# Mutating a minibinder against a response regulator

The target is a response regulator from Acaryochloridaceae, or possibly one domain of it.

Target sequence: METDPIDILLVEDNPGDVFLITRMLEESSLSYTLHRVDNGKSATDFLRNLRSYEQAPFPQLILLDLNLPIMNGKEVLADIKTDQKLKHIPVIVLSTSNAPEDIEESYRLKADYYVTKPSSFHEFAGKAQDIQDFWLQWQGRN

Starting binder, 64 residues: MLSEKEEVIKEAEELFAKYKDEPIYSSFIEAAIELMKSVEDDKDLIKFVRQALEDLLEYIRENQ

A model of the two together, with the target as the first chain:
Amino acid sequence: METDPIDILLVEDNPGDVFLITRMLEESSLSYTLHRVDNGKSATDFLRNLRSYEQAPFPQLILLDLNLPIMNGKEVLADIKTDQKLKHIPVIVLSTSNAPEDIEESYRLKADYYVTKPSSFHEFAGKAQDIQDFWLQWQGRN
Amino acid sequence: MLSEKEEVIKEAEELFAKYKDEPIYSSFIEAAIELMKSVEDDKDLIKFVRQALEDLLEYIRENQ
């Protein structure tokens, strides 16, 4: 019997990508509640319980698209990882790129994992398993 | 005459009926219908959903 679902924060502005990511996560066995914000400012406010997010839960996992409008995702990632209260939250970077340069840059900014966004149903099971495995291993270390 | 959005919804509803005994497929199709009902005229999103449904059908054909 599982107690409370984990709170996952998804930072993603594209509604098609939100649709695919949401469907993909439902193929995992994780018990979770998904919270979505669509820009870096809102992500910052959510994580710090500011403005309309005063009652937002503290997320246990962040899924972050680096290609956000206005405040780009690299800035959000850096902001999280330099904050003493936030830096311990695992961040999975979501990207359309599998270029080594983009992956290495994400890890230089202290991303905890990197997953390419699902583009079709064929990819859901594998990517859901990757995220589930990451979370379970993270939980076992912490 | 149906709008492009209404055509996608109608096609998706027919697919849902066809695959309703396959929970993974039918839940995907149902979510696509809900997405289409939640948006106004967004031609790029409508095209995206149509492609997503076609990709699902291709997956199903490959796994028969």

The target site is mostly helical. It combines hydrophobic residues, including Phe19, Leu20, Phe121 and Phe124, with polar and charged ones, and faces binder helices 2 and 3. All structures and outcomes here are computed predictions, not measurements.

Each design mutates the parent, meaning the best binder so far.

## Leu45Arg

Problem: What does Leu45Arg do in binder helix 3?

Solution: Computed binding goes down sharply. Leucine rests against target Pro15, whereas arginine leaves no reliable binding arrangement. A long, charged side chain probably suits that nonpolar ring poorly.

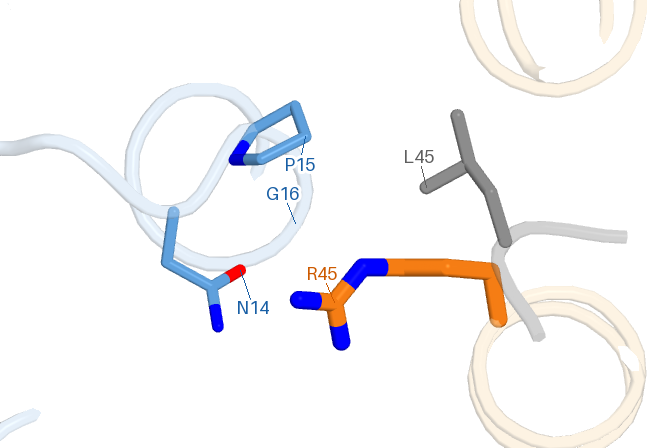
Leu45Arg, with the old side chain gray, the new one orange, and target Asn14, Pro15 and Gly16 blue. Here and below, any dashes link polar atoms that lie close in one sampled model; the discussion ignores those that don't recur across predictions.

## Glu22Thr

Problem: How does Glu22Thr fare in a binder loop?

Solution: It is expected to enhance affinity and is carried forward. Neither residue steadily touches the target, but binder Ile24 now meets target Glu27, and binder Phe48 meets target Phe19. The effect may be indirect, through how the loop positions the helices.

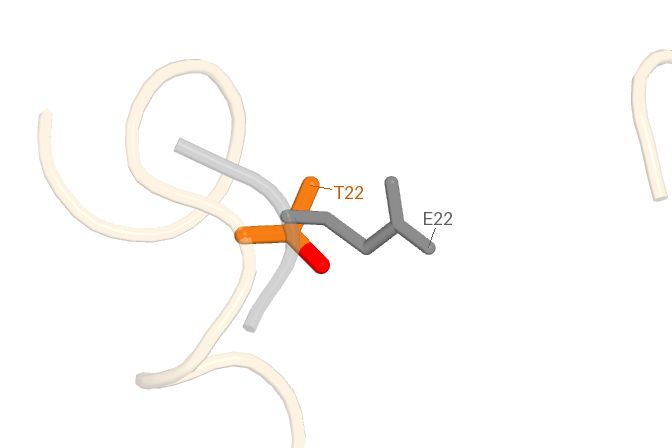
Glu22Thr, with no target residue close enough to draw.

## Leu45Gln

Problem: What follows from Leu45Gln in helix 3?

Solution: This design is expected to be a weaker binder. Glutamine only grazes target Pro15 and Gly16. Binder Leu35 picks up Pro15, apparently without making up for the lost packing.

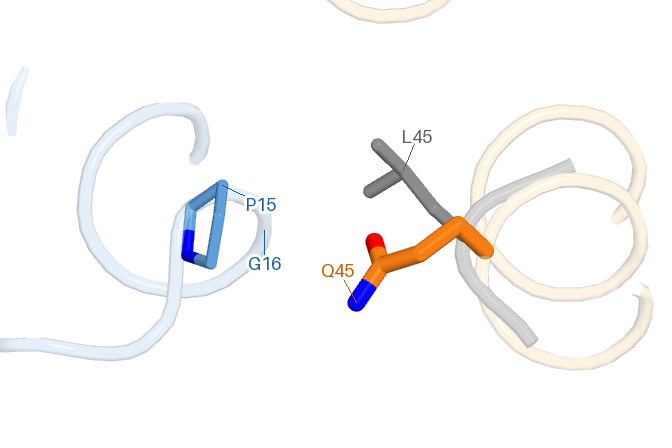
Leu45Gln beside target Pro15 and Gly16.

## Glu7Gln

Problem: Does Glu7Gln, removing a charge from helix 1, matter?

Solution: Computed binding is about the same, and the parent stays. Neither side chain makes lasting contact with the target.

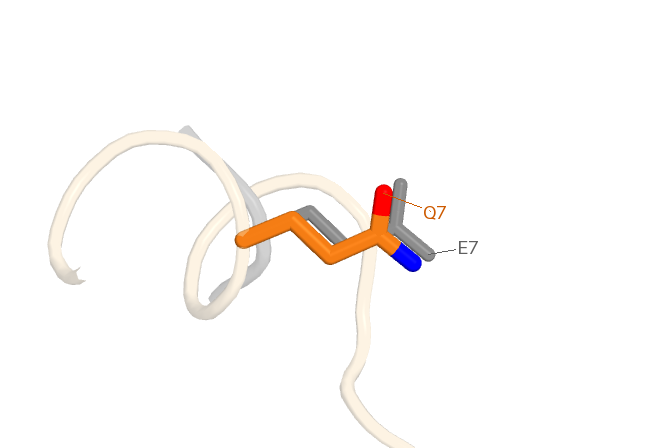
Glu7Gln, with no target residue within drawing range.

## Phe48Tyr

Problem: What happens when Phe48Tyr adds a hydroxyl in helix 3?

Solution: The mutation is expected to reduce affinity greatly. Phenylalanine lies against target Gly16, Phe19 and Leu20, but the tyrosine design cannot be confidently placed. This patch may lack room or a partner for the hydroxyl.

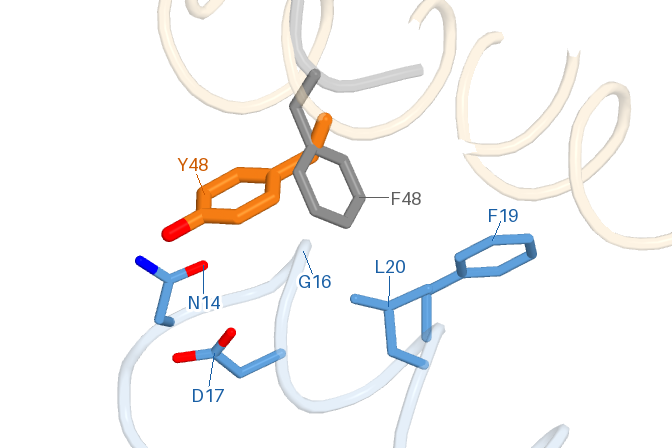
Phe48Tyr with target Asn14, Gly16, Asp17, Phe19 and Leu20.

## Ile24Arg

Problem: How does Ile24Arg in helix 2 compare with the parent?

Solution: Computed binding goes up, making this the new parent. Isoleucine touches target Glu27 and Phe121. Arginine keeps the Phe121 contact and forms a salt bridge with Glu27, so its hydrocarbon stem and positive tip plausibly satisfy both neighbors.

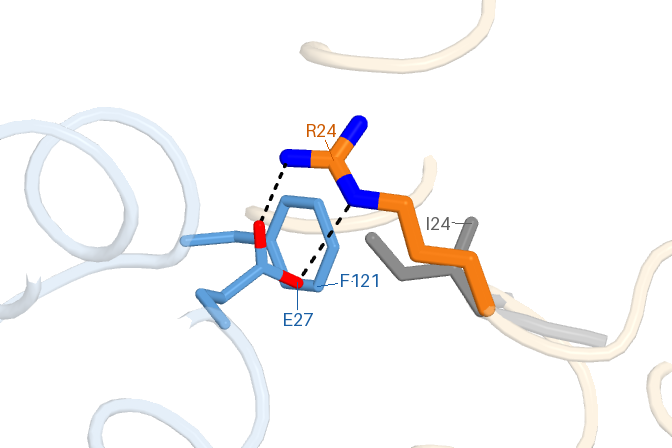
Ile24Arg beside target Glu27 and Phe121.

## Tyr59Ser

Problem: What is the effect of Tyr59Ser in helix 3?

Solution: A weaker binder is expected. Tyrosine spans target Phe121 and His122, while serine reaches only Phe121, presumably covering less surface.

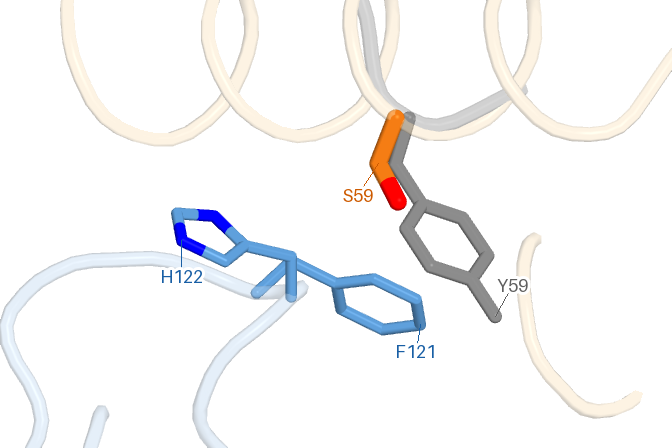
Tyr59Ser with target Phe121 and His122.

## Phe48Trp

Problem: What comes of Phe48Trp, which enlarges a ring in helix 3?

Solution: Computed binding drops steeply. Tryptophan touches target Gly16, Phe19 and Leu20 just as phenylalanine does, so the contacts do not explain the loss. Together with the tyrosine result, it suggests a strict shape requirement.

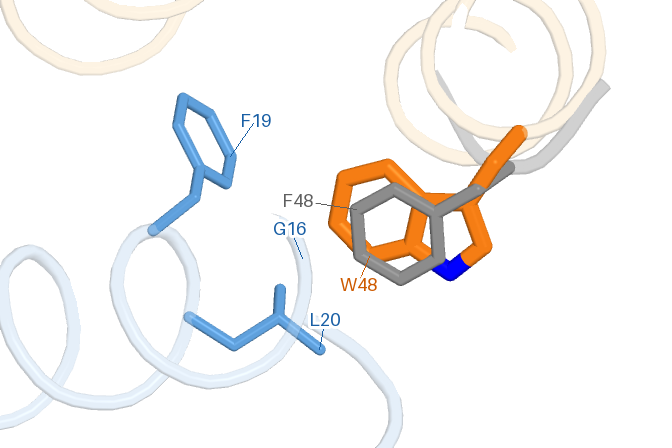
Phe48Trp near target Gly16, Phe19 and Leu20.

## Asp55Met

Problem: How does the binder respond to Asp55Met in helix 3?

Solution: It is expected to be a much weaker binder. Aspartate only brushes target Ser119, Ser120 and His122. Methionine presses against target Leu20, Ser120, Phe121 and Phe124, but the binder shifts and its Tyr25 loses target Phe121. The added packing seems to disturb the wider fit.

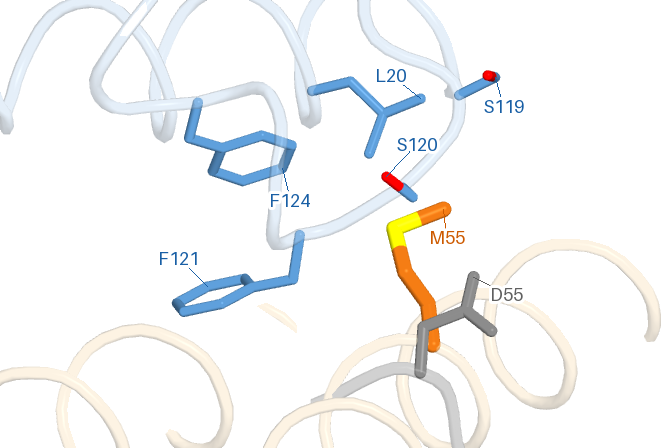
Asp55Met among target Leu20, Ser119, Ser120, Phe121 and Phe124.

## Tyr59His

Problem: What does Tyr59His, exchanging rings in helix 3, do?

Solution: It is expected to reduce affinity. Histidine retains target Phe121 and His122, and binder Leu45 regains a contact with target Pro15 that the parent lacks. These contacts leave the decline unexplained.

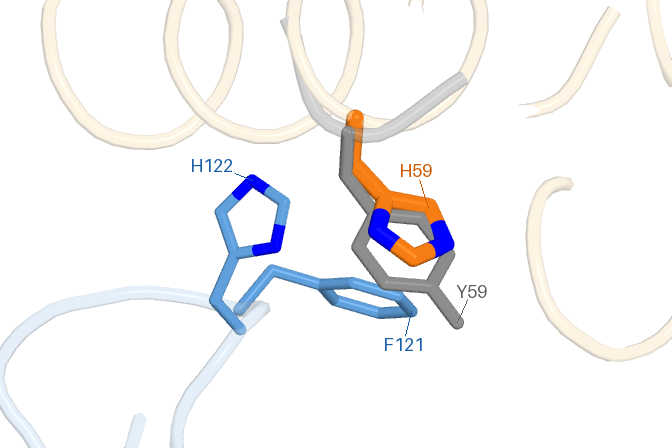
Tyr59His beside target Phe121 and His122.

## Ala52Gln

Problem: How does Ala52Gln fare in helix 3?

Solution: The design is expected to be a stronger binder and becomes the parent. Alanine hardly reaches target Phe19. Glutamine lies against target Leu20 and hydrogen bonds to the backbone of target Ser119, while binder Glu58 gains target His122. The longer side chain appears to bridge a gap to a polar partner.

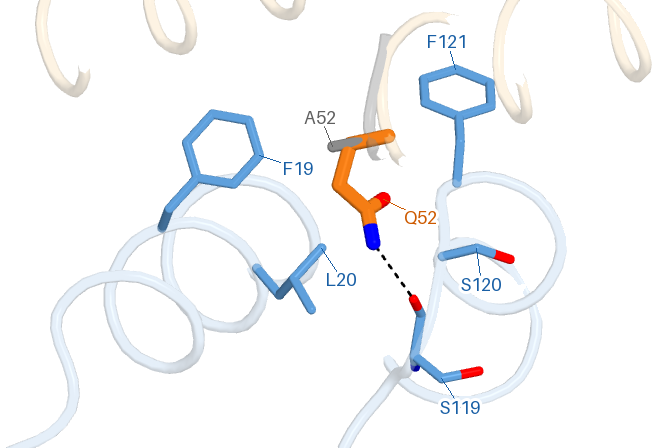
Ala52Gln with target Phe19, Leu20, Ser119, Ser120 and Phe121.

## Ala32Leu

Problem: What happens with Ala32Leu in helix 2?

Solution: Computed binding goes down. Both residues contact target Phe19, but with leucine, binder Glu58 and Glu62 lose target His122. Extra bulk here may tilt the binder away at the other end of the site.

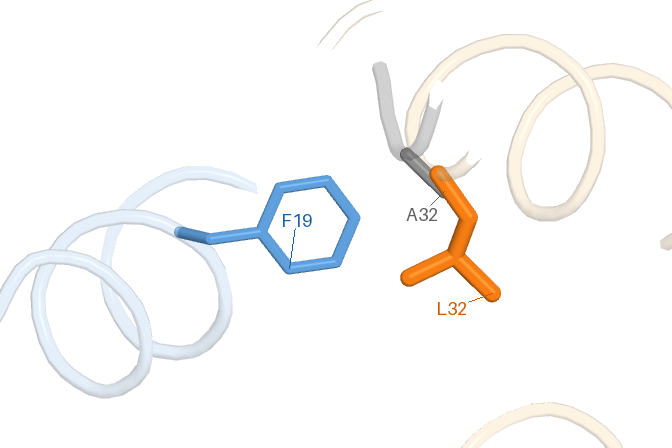
Ala32Leu next to target Phe19.

## Gln52Asn

Problem: Does Gln52Asn, shortening a helix 3 side chain, make a difference?

Solution: Affinity is expected to fall. Asparagine loses glutamine's packing against target Leu20 and its hydrogen bond to target Ser119, merely skimming the surface. The amide probably needs the extra carbon to reach.

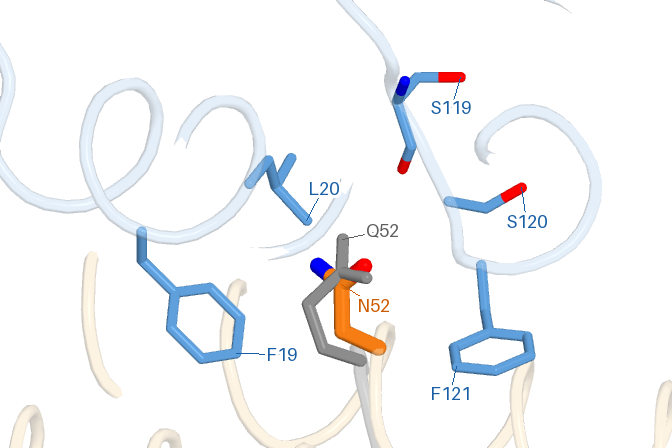
Gln52Asn among target Phe19, Leu20, Ser119, Ser120 and Phe121.

## Ala32Arg

Problem: What follows from Ala32Arg in helix 2?

Solution: A far weaker binder is expected. Alanine sits against target Phe19, and arginine yields no dependable model of the complex. As with leucine, crowding is a likely cause, perhaps worsened by charge.

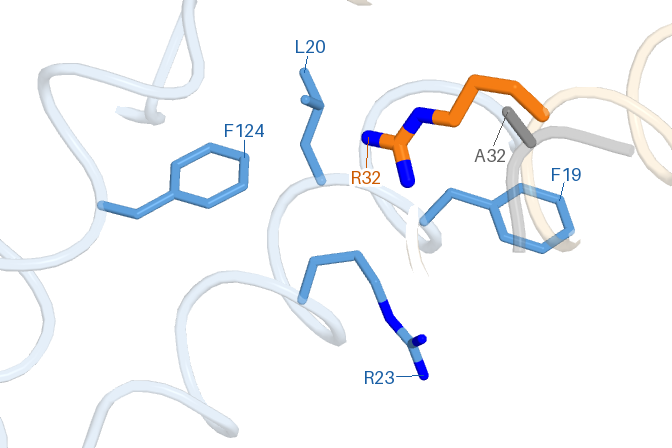
Ala32Arg near target Phe19, Leu20, Arg23 and Phe124.

## Leu56Ile

Problem: How does Leu56Ile in helix 3 compare with the parent?

Solution: Computed binding holds roughly level, so leucine stays. Both isomers contact target Phe121. A new hydrogen bond from the backbone of binder Ser27 to target Arg23 brings no evident benefit.

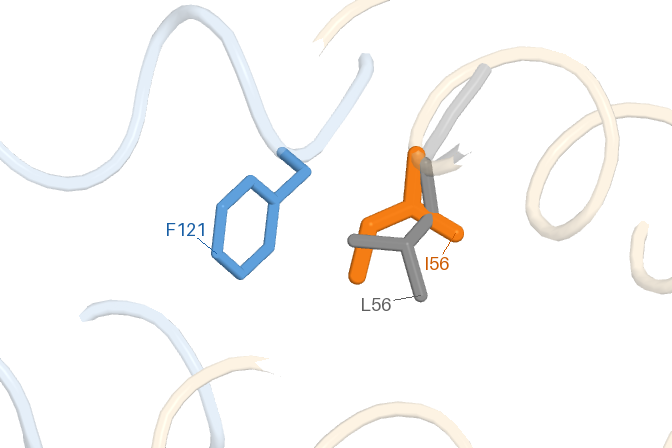
Leu56Ile beside target Phe121.

## Phe28Ser

Problem: What is the effect of Phe28Ser in helix 2?

Solution: Computed binding falls a long way. Phenylalanine nestles among target Phe19, Arg23, Phe121 and Phe124, and with serine the binder's placement becomes uncertain. The ring likely anchors the binder in this aromatic cluster.

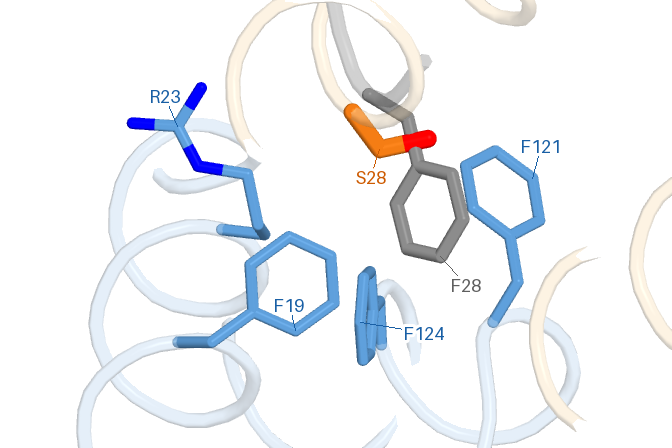
Phe28Ser laid onto the parent's pose, with target Phe19, Arg23, Phe121 and Phe124.

## Tyr59Met

Problem: What comes of Tyr59Met in helix 3?

Solution: The mutation is expected to reduce affinity. Methionine still touches target Phe121 and His122, but binder Glu58 and Glu62 let go of His122. Since serine and histidine also fall short, tyrosine's large ring may fit this surface particularly well.

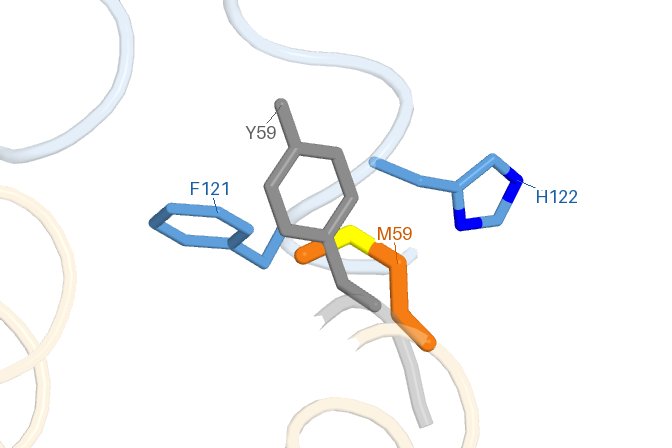
Tyr59Met with target Phe121 and His122.

## Glu22Thr + Ile24Arg + Ala52Gln

The best design overall carries these three mutations and is expected to be a much stronger binder than the starting design, with a confidently modelled interface.

Final sequence: MLSEKEEVIKEAEELFAKYKDTPRYSSFIEAAIELMKSVEDDKDLIKFVRQQLEDLLEYIRENQ

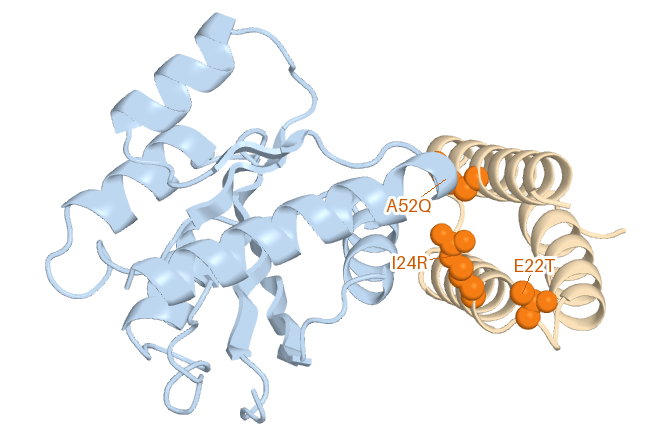
The final complex, with the target pale blue, the binder pale orange, and the side chains changed from the start as orange spheres.

## What this target wants from a binder

The predictions favor a closely fitted hydrophobic center. Binder Phe28 occupies the target's aromatic cluster, binder Phe48 covers target Gly16, Phe19 and Leu20, and binder Tyr59 spans target Phe121 and His122. Elsewhere on the binder, small alanine is preferred at 32 and leucine at 45, although the latter's contact with target Pro15 comes and goes. Either leucine or isoleucine serves at 56.

Around that center, they favor polar side chains long enough to reach a partner: binder Arg24 for target Glu27, and binder Gln52 for the backbone of target Ser119. Threonine at binder position 22 seems to help indirectly.

They disfavor bulk at binder position 32, polar replacements at 45, larger rings at 48, a shorter amide at 52, methionine at 55, and giving up the six-membered rings at 28 or 59. Added contacts alone do not ensure a predicted gain, especially when the rest of the interface shifts to make room for them.